User: Which part of the target does this binder cover, and what are the starting sequences?

Model: The target is a LysR family transcriptional regulator from unclassified Marinomonas. The binder lies over a largely nonpolar groove: Ile11, Leu14, Phe51, Leu75, Ile76, Ile79, Leu83 and Leu86 supply much of it. Beside this runs a loop with Lys90, Tyr91, Phe94, Lys95 and Lys96, while Glu85 adds a negative charge. The structures and binding outcomes discussed here are all computed, not measured in a laboratory.

Target: MQLDDILKLDIKLLVAFATIMEEGSVSRAAEKLGVTQPALSKSLQRLRELFKDSLFTRQAYGLTPTARASELHDLIQPILSSLSELMSSKYLGFKKPRSPL
Starting binder: EEEERRRREGEEEERRRRRAAYLLKKAVKNFFKLLLAIPGGPSDEARREVQEFLRQLFNNDDLRELAERFIEEEIEEEEEERRR

Structure prediction before any mutation:
Amino acid sequence: MQLDDILKLDIKLLVAFATIMEEGSVSRAAEKLGVTQPALSKSLQRLRELFKDSLFTRQAYGLTPTARASELHDLIQPILSSLSELMSSKYLGFKKPRSPL
Amino acid sequence: EEEERRRREGEEEERRRRRAAYLLKKAVKNFFKLLLAIPGGPSDEARREVQEFLRQLFNNDDLRELAERFIEEEIEEEEEERRR
Repeated sequence: MQLDDILKLDIKLLVAFATIMEEGSVSRAAEKLGVTQPALSKSLQRLRELFKDSLFTRQAYGLTPTARASELHDLIQPILSSLSELMSSKYLGFKKPRSPL
Repeated sequence: EEEERRRREGEEEERRRRRAAYLLKKAVKNFFKLLLAIPGGPSDEARREVQEFLRQLFNNDDLRELAERFIEEEIEEEEEERRR
């Protein structure tokens, strides 16, 4: 048994999931993230194993999220949005000690 | 005029602090909800890694202290719900 067999919730996996939700396509999401399609498909497989759900089903016009994927997106999108705003220089202890004033 | 400018700057900074605290609390709550969405529950290691990620996300002692407080609040709420 390897330590890396322990499933690890990772911000990169959350970003991968959200991008696939937004694009409706693994191929387009891979392009947007700057990764190969096989790499993103592996990330999706890890998410499927973690949440024990297919998350997306193939349709004639692209991917359709499962009900579970939609629920997860409702949890994940606010996390990413909140963290993105918090990580701006505006909030990270930059109370204008290095203001151009 | 200068006193009014200082007052406005102080009020603006206080608003930014309240906004940051709100966003941090919301992020912590949503991470804990996400951990609970894992079938069979998260491992203790996964729970610790999320907590450590949140603590190390900021190089600001005030935000790090708030994260610790909000994490502790979520743990206590889970324990109280379990007792009912």

The binder's helix 1 crosses the groove, with Leu34 touching six target residues. Helix 2 adds Phe53 and Leu57, and a loop places Ile38 and Pro39 by Phe51. This design is the first current lead.

User: Trial 1 makes Gly10→Arg, near the start of helix 1. What happens?

Model: Computed binding stays level, so the current lead is kept. Neither glycine nor arginine holds a steady contact with the target. The added positive charge probably sits too far from the interface to matter.

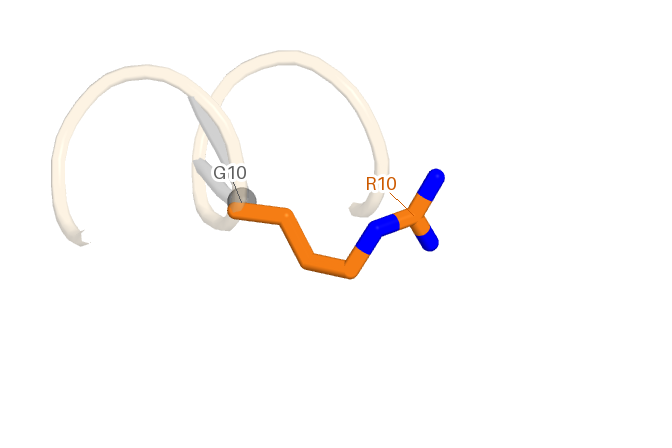
Gly10→Arg, with the old side chain in gray and the new one in orange; target residues would be blue, but none is close enough to be drawn. The close-ups each come from a single predicted structure, whose polar contacts are dashed; a bond that most other predictions lack is treated as absent in the text.

User: Trial 2 combines Lys26→Glu + Ala27→Asp, in the middle of helix 1. Does the target accept them?

Model: The pair is strongly disfavored by the calculation, and the current lead stays. Beforehand, Lys26 lightly touches the target's Pro78 and Ser82, and Ala27 packs against Leu83. Afterwards the model gives no reliable placement, so new contacts can't be read. Two acids facing a mostly nonpolar surface are a likely cause, though the mutations aren't separated.

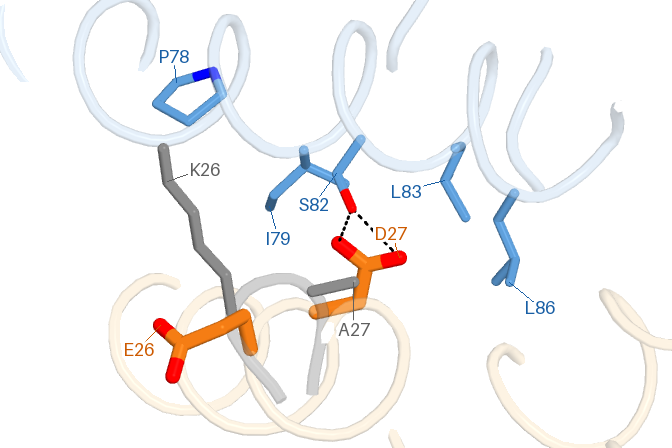
Lys26→Glu + Ala27→Asp, with target residues Pro78, Ile79, Ser82, Leu83 and Leu86.

User: Trial 3 is Pro39→Leu, in the loop after helix 1. How does it fare?

Model: Predicted affinity decreases, and the current lead is unchanged. Pro39 rests on the target's Phe51 and Lys52; Leu39 makes no steady contact. Leucine is nonpolar too, so polarity doesn't account for the loss, and the contacts don't show what does.

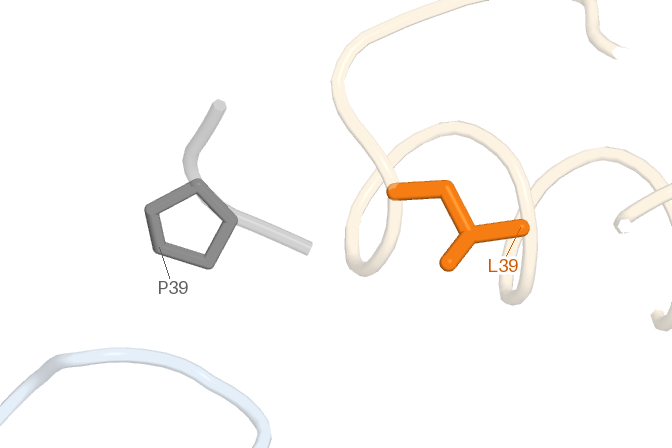
Pro39→Leu in the loop after helix 1; no target residue is close enough to be drawn.

User: Trial 4 shortens a helix 2 side chain, Leu57→Val. What does that do?

Model: It is predicted to impair binding, so Leu57 stays. The leucine packs on the target's Leu83 and Met87, whereas Val57 only grazes Ile11. Binder Phe58 picks up Leu83, but Phe31 loses Leu14. Valine's smaller side chain probably fills this spot less well.

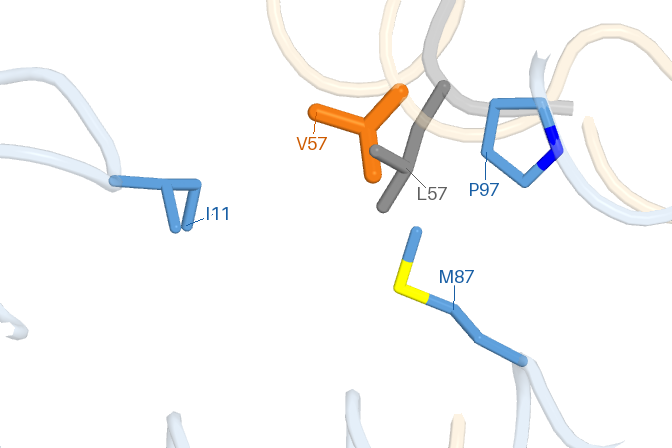
Leu57→Val, with target residues Ile11, Met87 and Pro97.

User: Trial 5 joins Leu34→Val + Phe58→Tyr, one in helix 1 and the other in the loop after helix 2. And the result?

Model: Computed binding goes down a long way, and the current lead stands. Leu34 reaches Leu9, Leu14, Phe51, Leu75, Ile76 and Ile79 on the target, while Phe58 packs on Leu86. With both changed, no trustworthy pose remains to compare. A smaller residue at 34 and a more polar one at 58 could each hurt; this trial can't divide the blame.

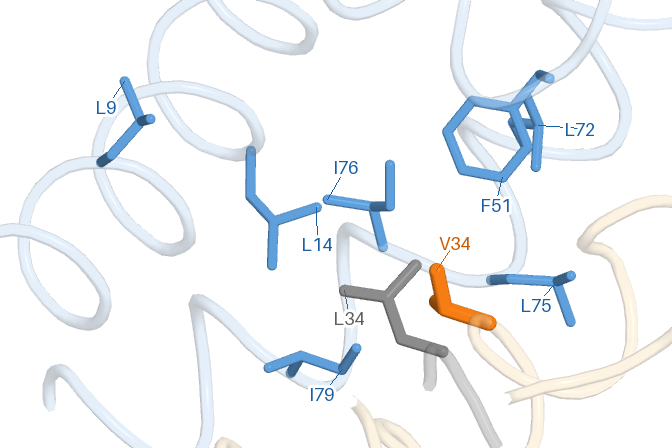
Leu34→Val, with target residues Leu9, Leu14, Phe51, Leu72, Leu75, Ile76 and Ile79.

User: Trial 6 is Asn60→Glu, in the loop between helices 2 and 3. Does the charge matter?

Model: The calculation sees no real difference, so Asn60 remains. Asparagine lightly touches the target's Leu92 and Gly93; Glu60 packs on Gly93. One modest contact replaces another, which may be why little changes.

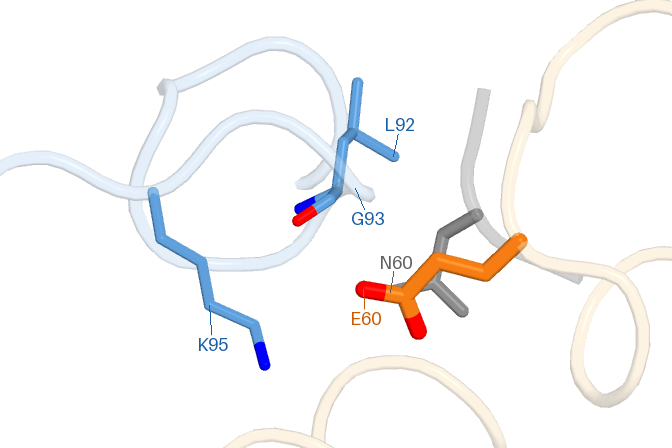
Asn60→Glu, with target residues Leu92, Gly93 and Lys95.

User: Trial 7 returns to position 27 with a large aromatic, Ala27→Tyr. Is that any use?

Model: It is disfavored by the calculation, and alanine is retained. Tyr27 keeps the contact with the target's Leu83 and adds Ile79, yet binder Leu57 loses Met87. Tyrosine is probably too bulky for this position, so its own gain comes at a neighbor's expense.

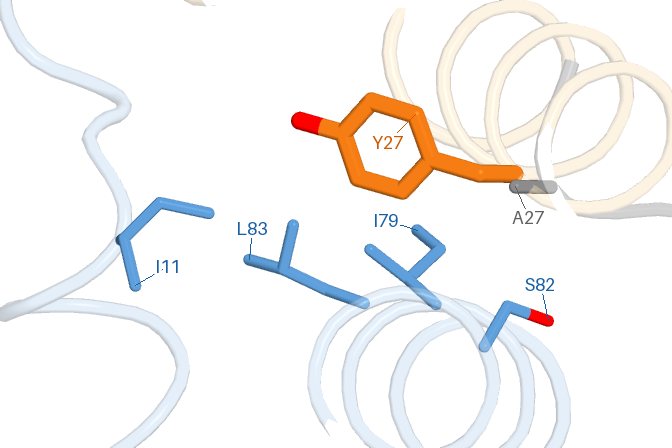
Ala27→Tyr, with target residues Ile11, Ile79, Ser82 and Leu83.

User: Trial 8 pairs Glu13→Gln + Arg17→Tyr, early in helix 1. What changes?

Model: Predicted affinity increases, and both mutations enter the current lead. Neither original residue has a steady target contact. Tyr17 packs on Phe94, Lys96 and Pro97, while Gln13 just brushes Lys95 and Pro97. Nearby, binder Arg16 and Asn60 gain hydrogen bonds to the backbone of Lys90 and Phe94, respectively. An aromatic ring plausibly suits Phe94 and Pro97, but the two mutations aren't tested apart.

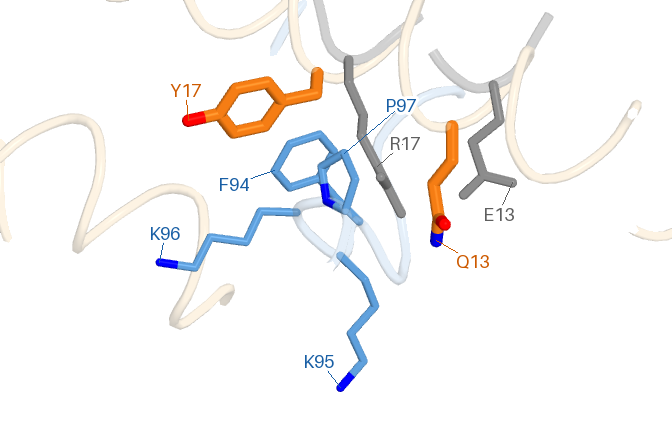
Glu13→Gln + Arg17→Tyr, with target residues Phe94, Lys95, Lys96 and Pro97.

User: Trial 9 tries Arg19→Tyr + Leu23→His on that lead, one helix turn apart. Can they replace the originals?

Model: The pair is predicted to impair binding, so Arg19 and Leu23 stay. Arg19 forms a salt bridge with the target's Glu85; Tyr19 offers a hydrogen bond and packing there instead. His23 still packs on Ser82, Glu85 and Leu86, as leucine does. Arg16 also loses its bond to Lys90, and Asp62 its packing on Phe94. Losing a positive charge opposite Glu85 may contribute, as may the more polar residue at 23.

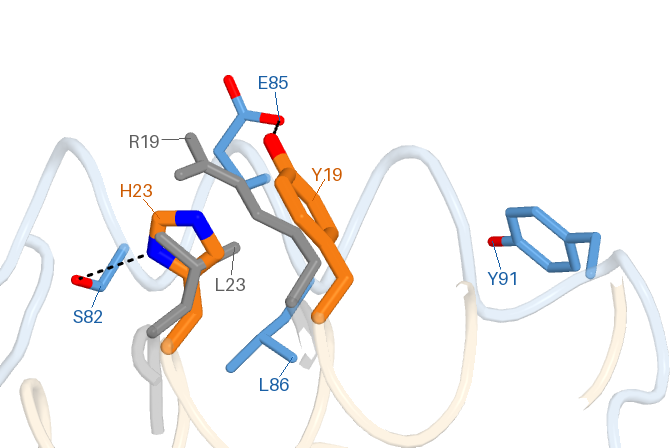
Arg19→Tyr + Leu23→His, with target residues Ser82, Glu85, Leu86 and Tyr91.

User: Trial 10 reverses a charge in helix 3, Glu65→Lys. Does the interface notice?

Model: Computed binding is essentially unchanged, and Glu65 is kept. Glu65 makes a salt bridge with the target's Lys96, which Lys65 can't. Binder Glu45 also comes near Asp4, a like charge. On paper both look unhelpful, so this salt bridge is probably worth little here.

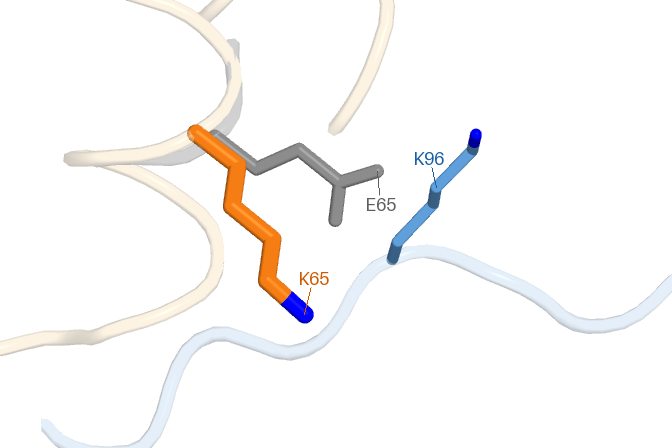
Glu65→Lys, with target residue Lys96.

User: Trial 11 combines Leu23→Ala + Asn60→Tyr. What is the outcome?

Model: Predicted affinity drops heavily, leaving the current lead in place. Ala23 holds on to Leu86 but gives up Ser82 and Glu85. Tyr60 packs on Leu92, losing asparagine's hydrogen bond to the backbone of Phe94. The whole pose shifts, and Tyr17 loses Lys96. The smaller residue at 23 likely covers less surface, but the shares of the two mutations remain unknown.

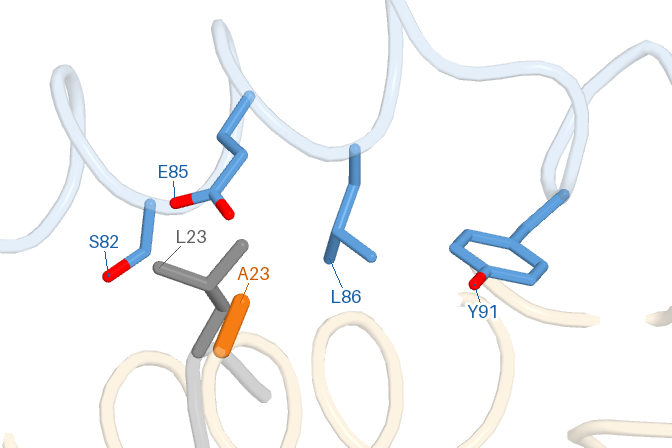
Leu23→Ala, with target residues Ser82, Glu85, Leu86 and Tyr91.

User: Trial 12 is Ala46→Leu, at the start of helix 2. Does extra length help?

Model: It is favored by the calculation, and Leu46 joins the current lead. Ala46 has no steady contact, while Leu46 packs on the target's Lys8. Arg16 loses its hydrogen bond to the backbone of Lys90, yet the balance is positive. The larger side chain probably reaches a surface that alanine leaves uncovered.

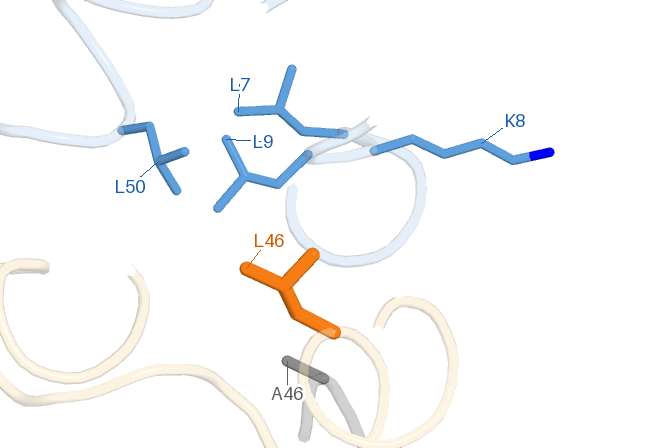
Ala46→Leu, with target residues Leu7, Lys8, Leu9 and Leu50.

User: Trial 13 goes back to position 27 with a mid-sized residue, Ala27→Val. How does it compare with alanine?

Model: Computed binding goes up, so Val27 is carried forward. It keeps Leu83 and adds Ile79. Around it, Lys26 packs on Pro78, Asn30 hydrogen-bonds to the backbone of Leu75, and Phe31 reaches Ile11. Valine seems to fill the space better than alanine without tyrosine's bulk.

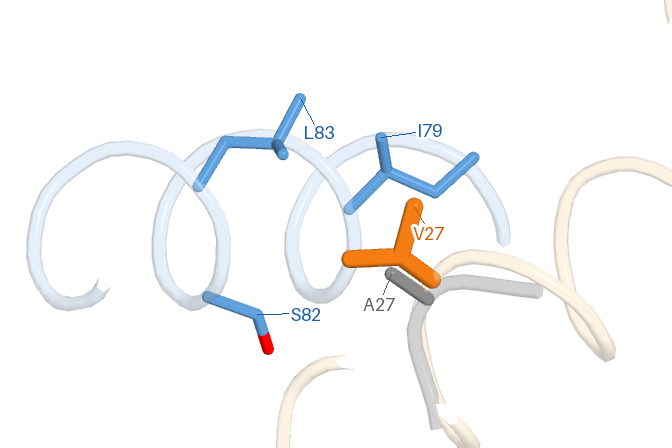
Ala27→Val, with target residues Ile79, Ser82 and Leu83.

User: Trial 14 tests Phe31→Tyr + Leu57→Val on this lead. Do they work together?

Model: Together they are disfavored by the calculation, and neither is kept. Tyr31 gains packing on the target's Leu9 and a hydrogen bond to its backbone, but loses Ile11. Val57 retains both Leu83 and Met87. Asn60 no longer packs on Phe94. Tyrosine's added polarity may suit this greasy pocket poorly, though this trial alone can't separate the two.

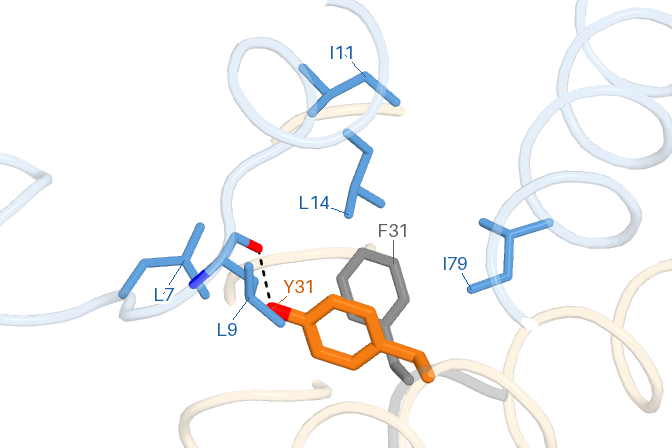
Phe31→Tyr, with target residues Leu7, Leu9, Ile11, Leu14 and Ile79.

User: Trial 15 enlarges position 46 further, Leu46→Trp. Is bigger better?

Model: No: predicted affinity decreases severely, and Leu46 stays. Trp46 makes no steady contact, losing Lys8. Elsewhere, Asn30 loses its bond to Leu75, Phe31 loses Ile11 and Leu57 loses Met87. Tryptophan is probably too large for this site.

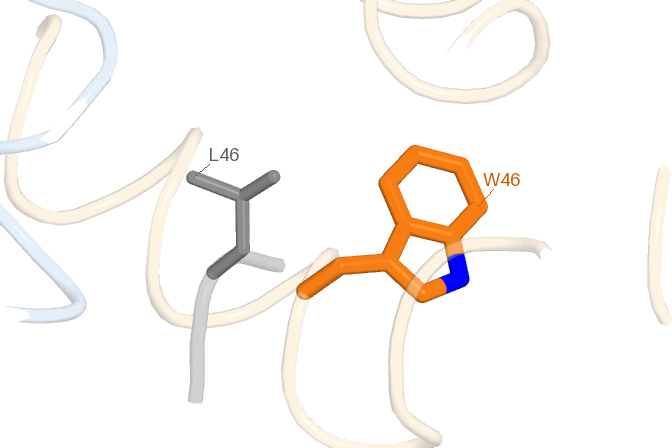
Leu46→Trp at the start of helix 2; no target residue is close enough to be drawn.

User: Trial 16 is Ala37→Ile, near the end of helix 1. Does more nonpolar surface pay off?

Model: The prediction barely moves, so Ala37 remains. Ile37 preserves the hydrogen bond from the binder's backbone to the target's Arg68 and adds packing on Phe51, Glu71 and Leu72. The contacts don't explain why those additions bring no gain.

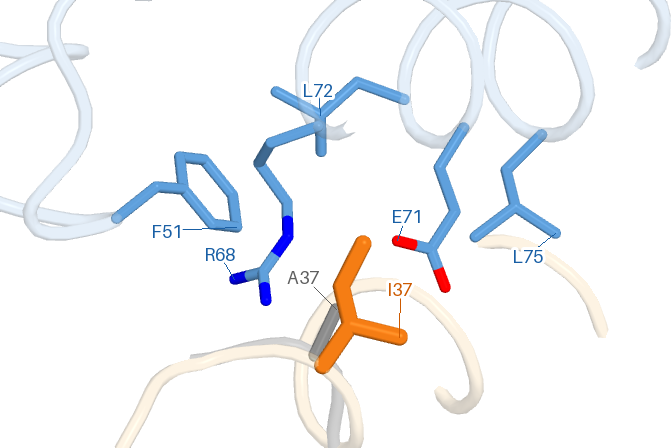
Ala37→Ile, with target residues Phe51, Arg68, Glu71, Leu72 and Leu75.

User: Trial 17 repeats Leu57→Val, now alone on the current lead. Is the answer the same as before?

Model: This time computed binding holds steady, so the lead keeps Leu57. Val57 packs on Met87 but not Leu83. Phe31 loses Ile11 and Leu34 loses Leu75, while Val27 gains Ser82, Leu46 gains Leu9 and Phe53 gains Leu83. Those exchanges may offset valine's smaller size. The result also suggests that Phe31→Tyr accounts for most of the loss in trial 14.

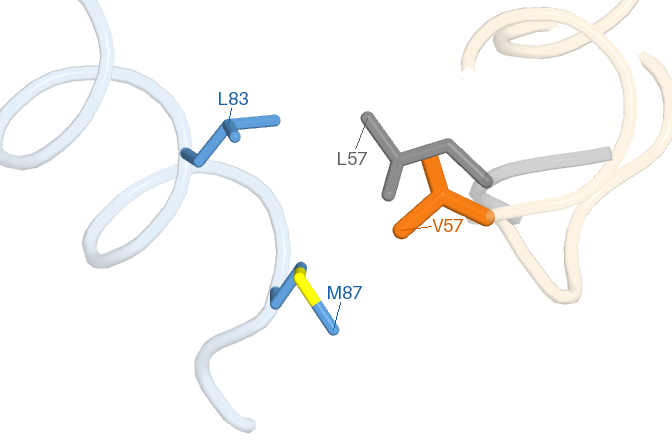
Leu57→Val, with target residues Leu83 and Met87.

User: Which design comes out best overall?

Model: The lead carrying Glu13→Gln, Arg17→Tyr, Ala27→Val and Ala46→Leu. Its predicted affinity is far higher than the starting design's, and its modelled interface is confident.

Final binder: EEEERRRREGEEQERRYRRAAYLLKKVVKNFFKLLLAIPGGPSDELRREVQEFLRQLFNNDDLRELAERFIEEEIEEEEEERRR

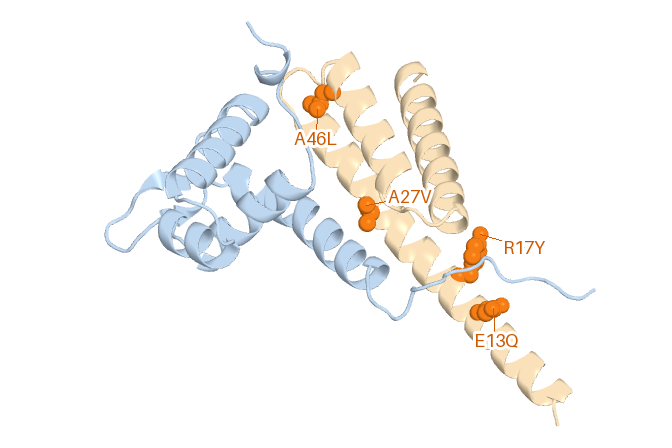
The whole final complex, with the target in pale blue, the binder in pale orange and the side chains that differ from the start as orange spheres.

User: So what does this target want from a binder?

Model: The predictions favor a nonpolar helix across the groove, with side chains of the right size. At 27, valine does better than alanine or tyrosine, and aspartate fares badly alongside Lys26→Glu. Phenylalanine suits 31 better than tyrosine does. Leucine is the safe choice at 23 and 34, though its replacements there were only tried in pairs.

At 46, leucine is preferred: alanine is too short to make contact, and tryptophan is very poor. Proline is preferred to leucine at 39. Leucine at 57 is sound, with valine tolerated only in the later lead.

Near the target's Phe94 and Pro97, an aromatic at 17 looks useful, although it arrived with Gln13. Arginine at 19 matches Glu85, but its replacement was tested only with Leu23→His.

Positions 10, 37 and 65 tolerate the changes tried. Position 60 accepted glutamate before its bond to Phe94 formed, so that freedom may not last. Above all, the predictions advise against acids in the middle of helix 1, oversized side chains at 27 and 46, and counting on every new contact to improve binding.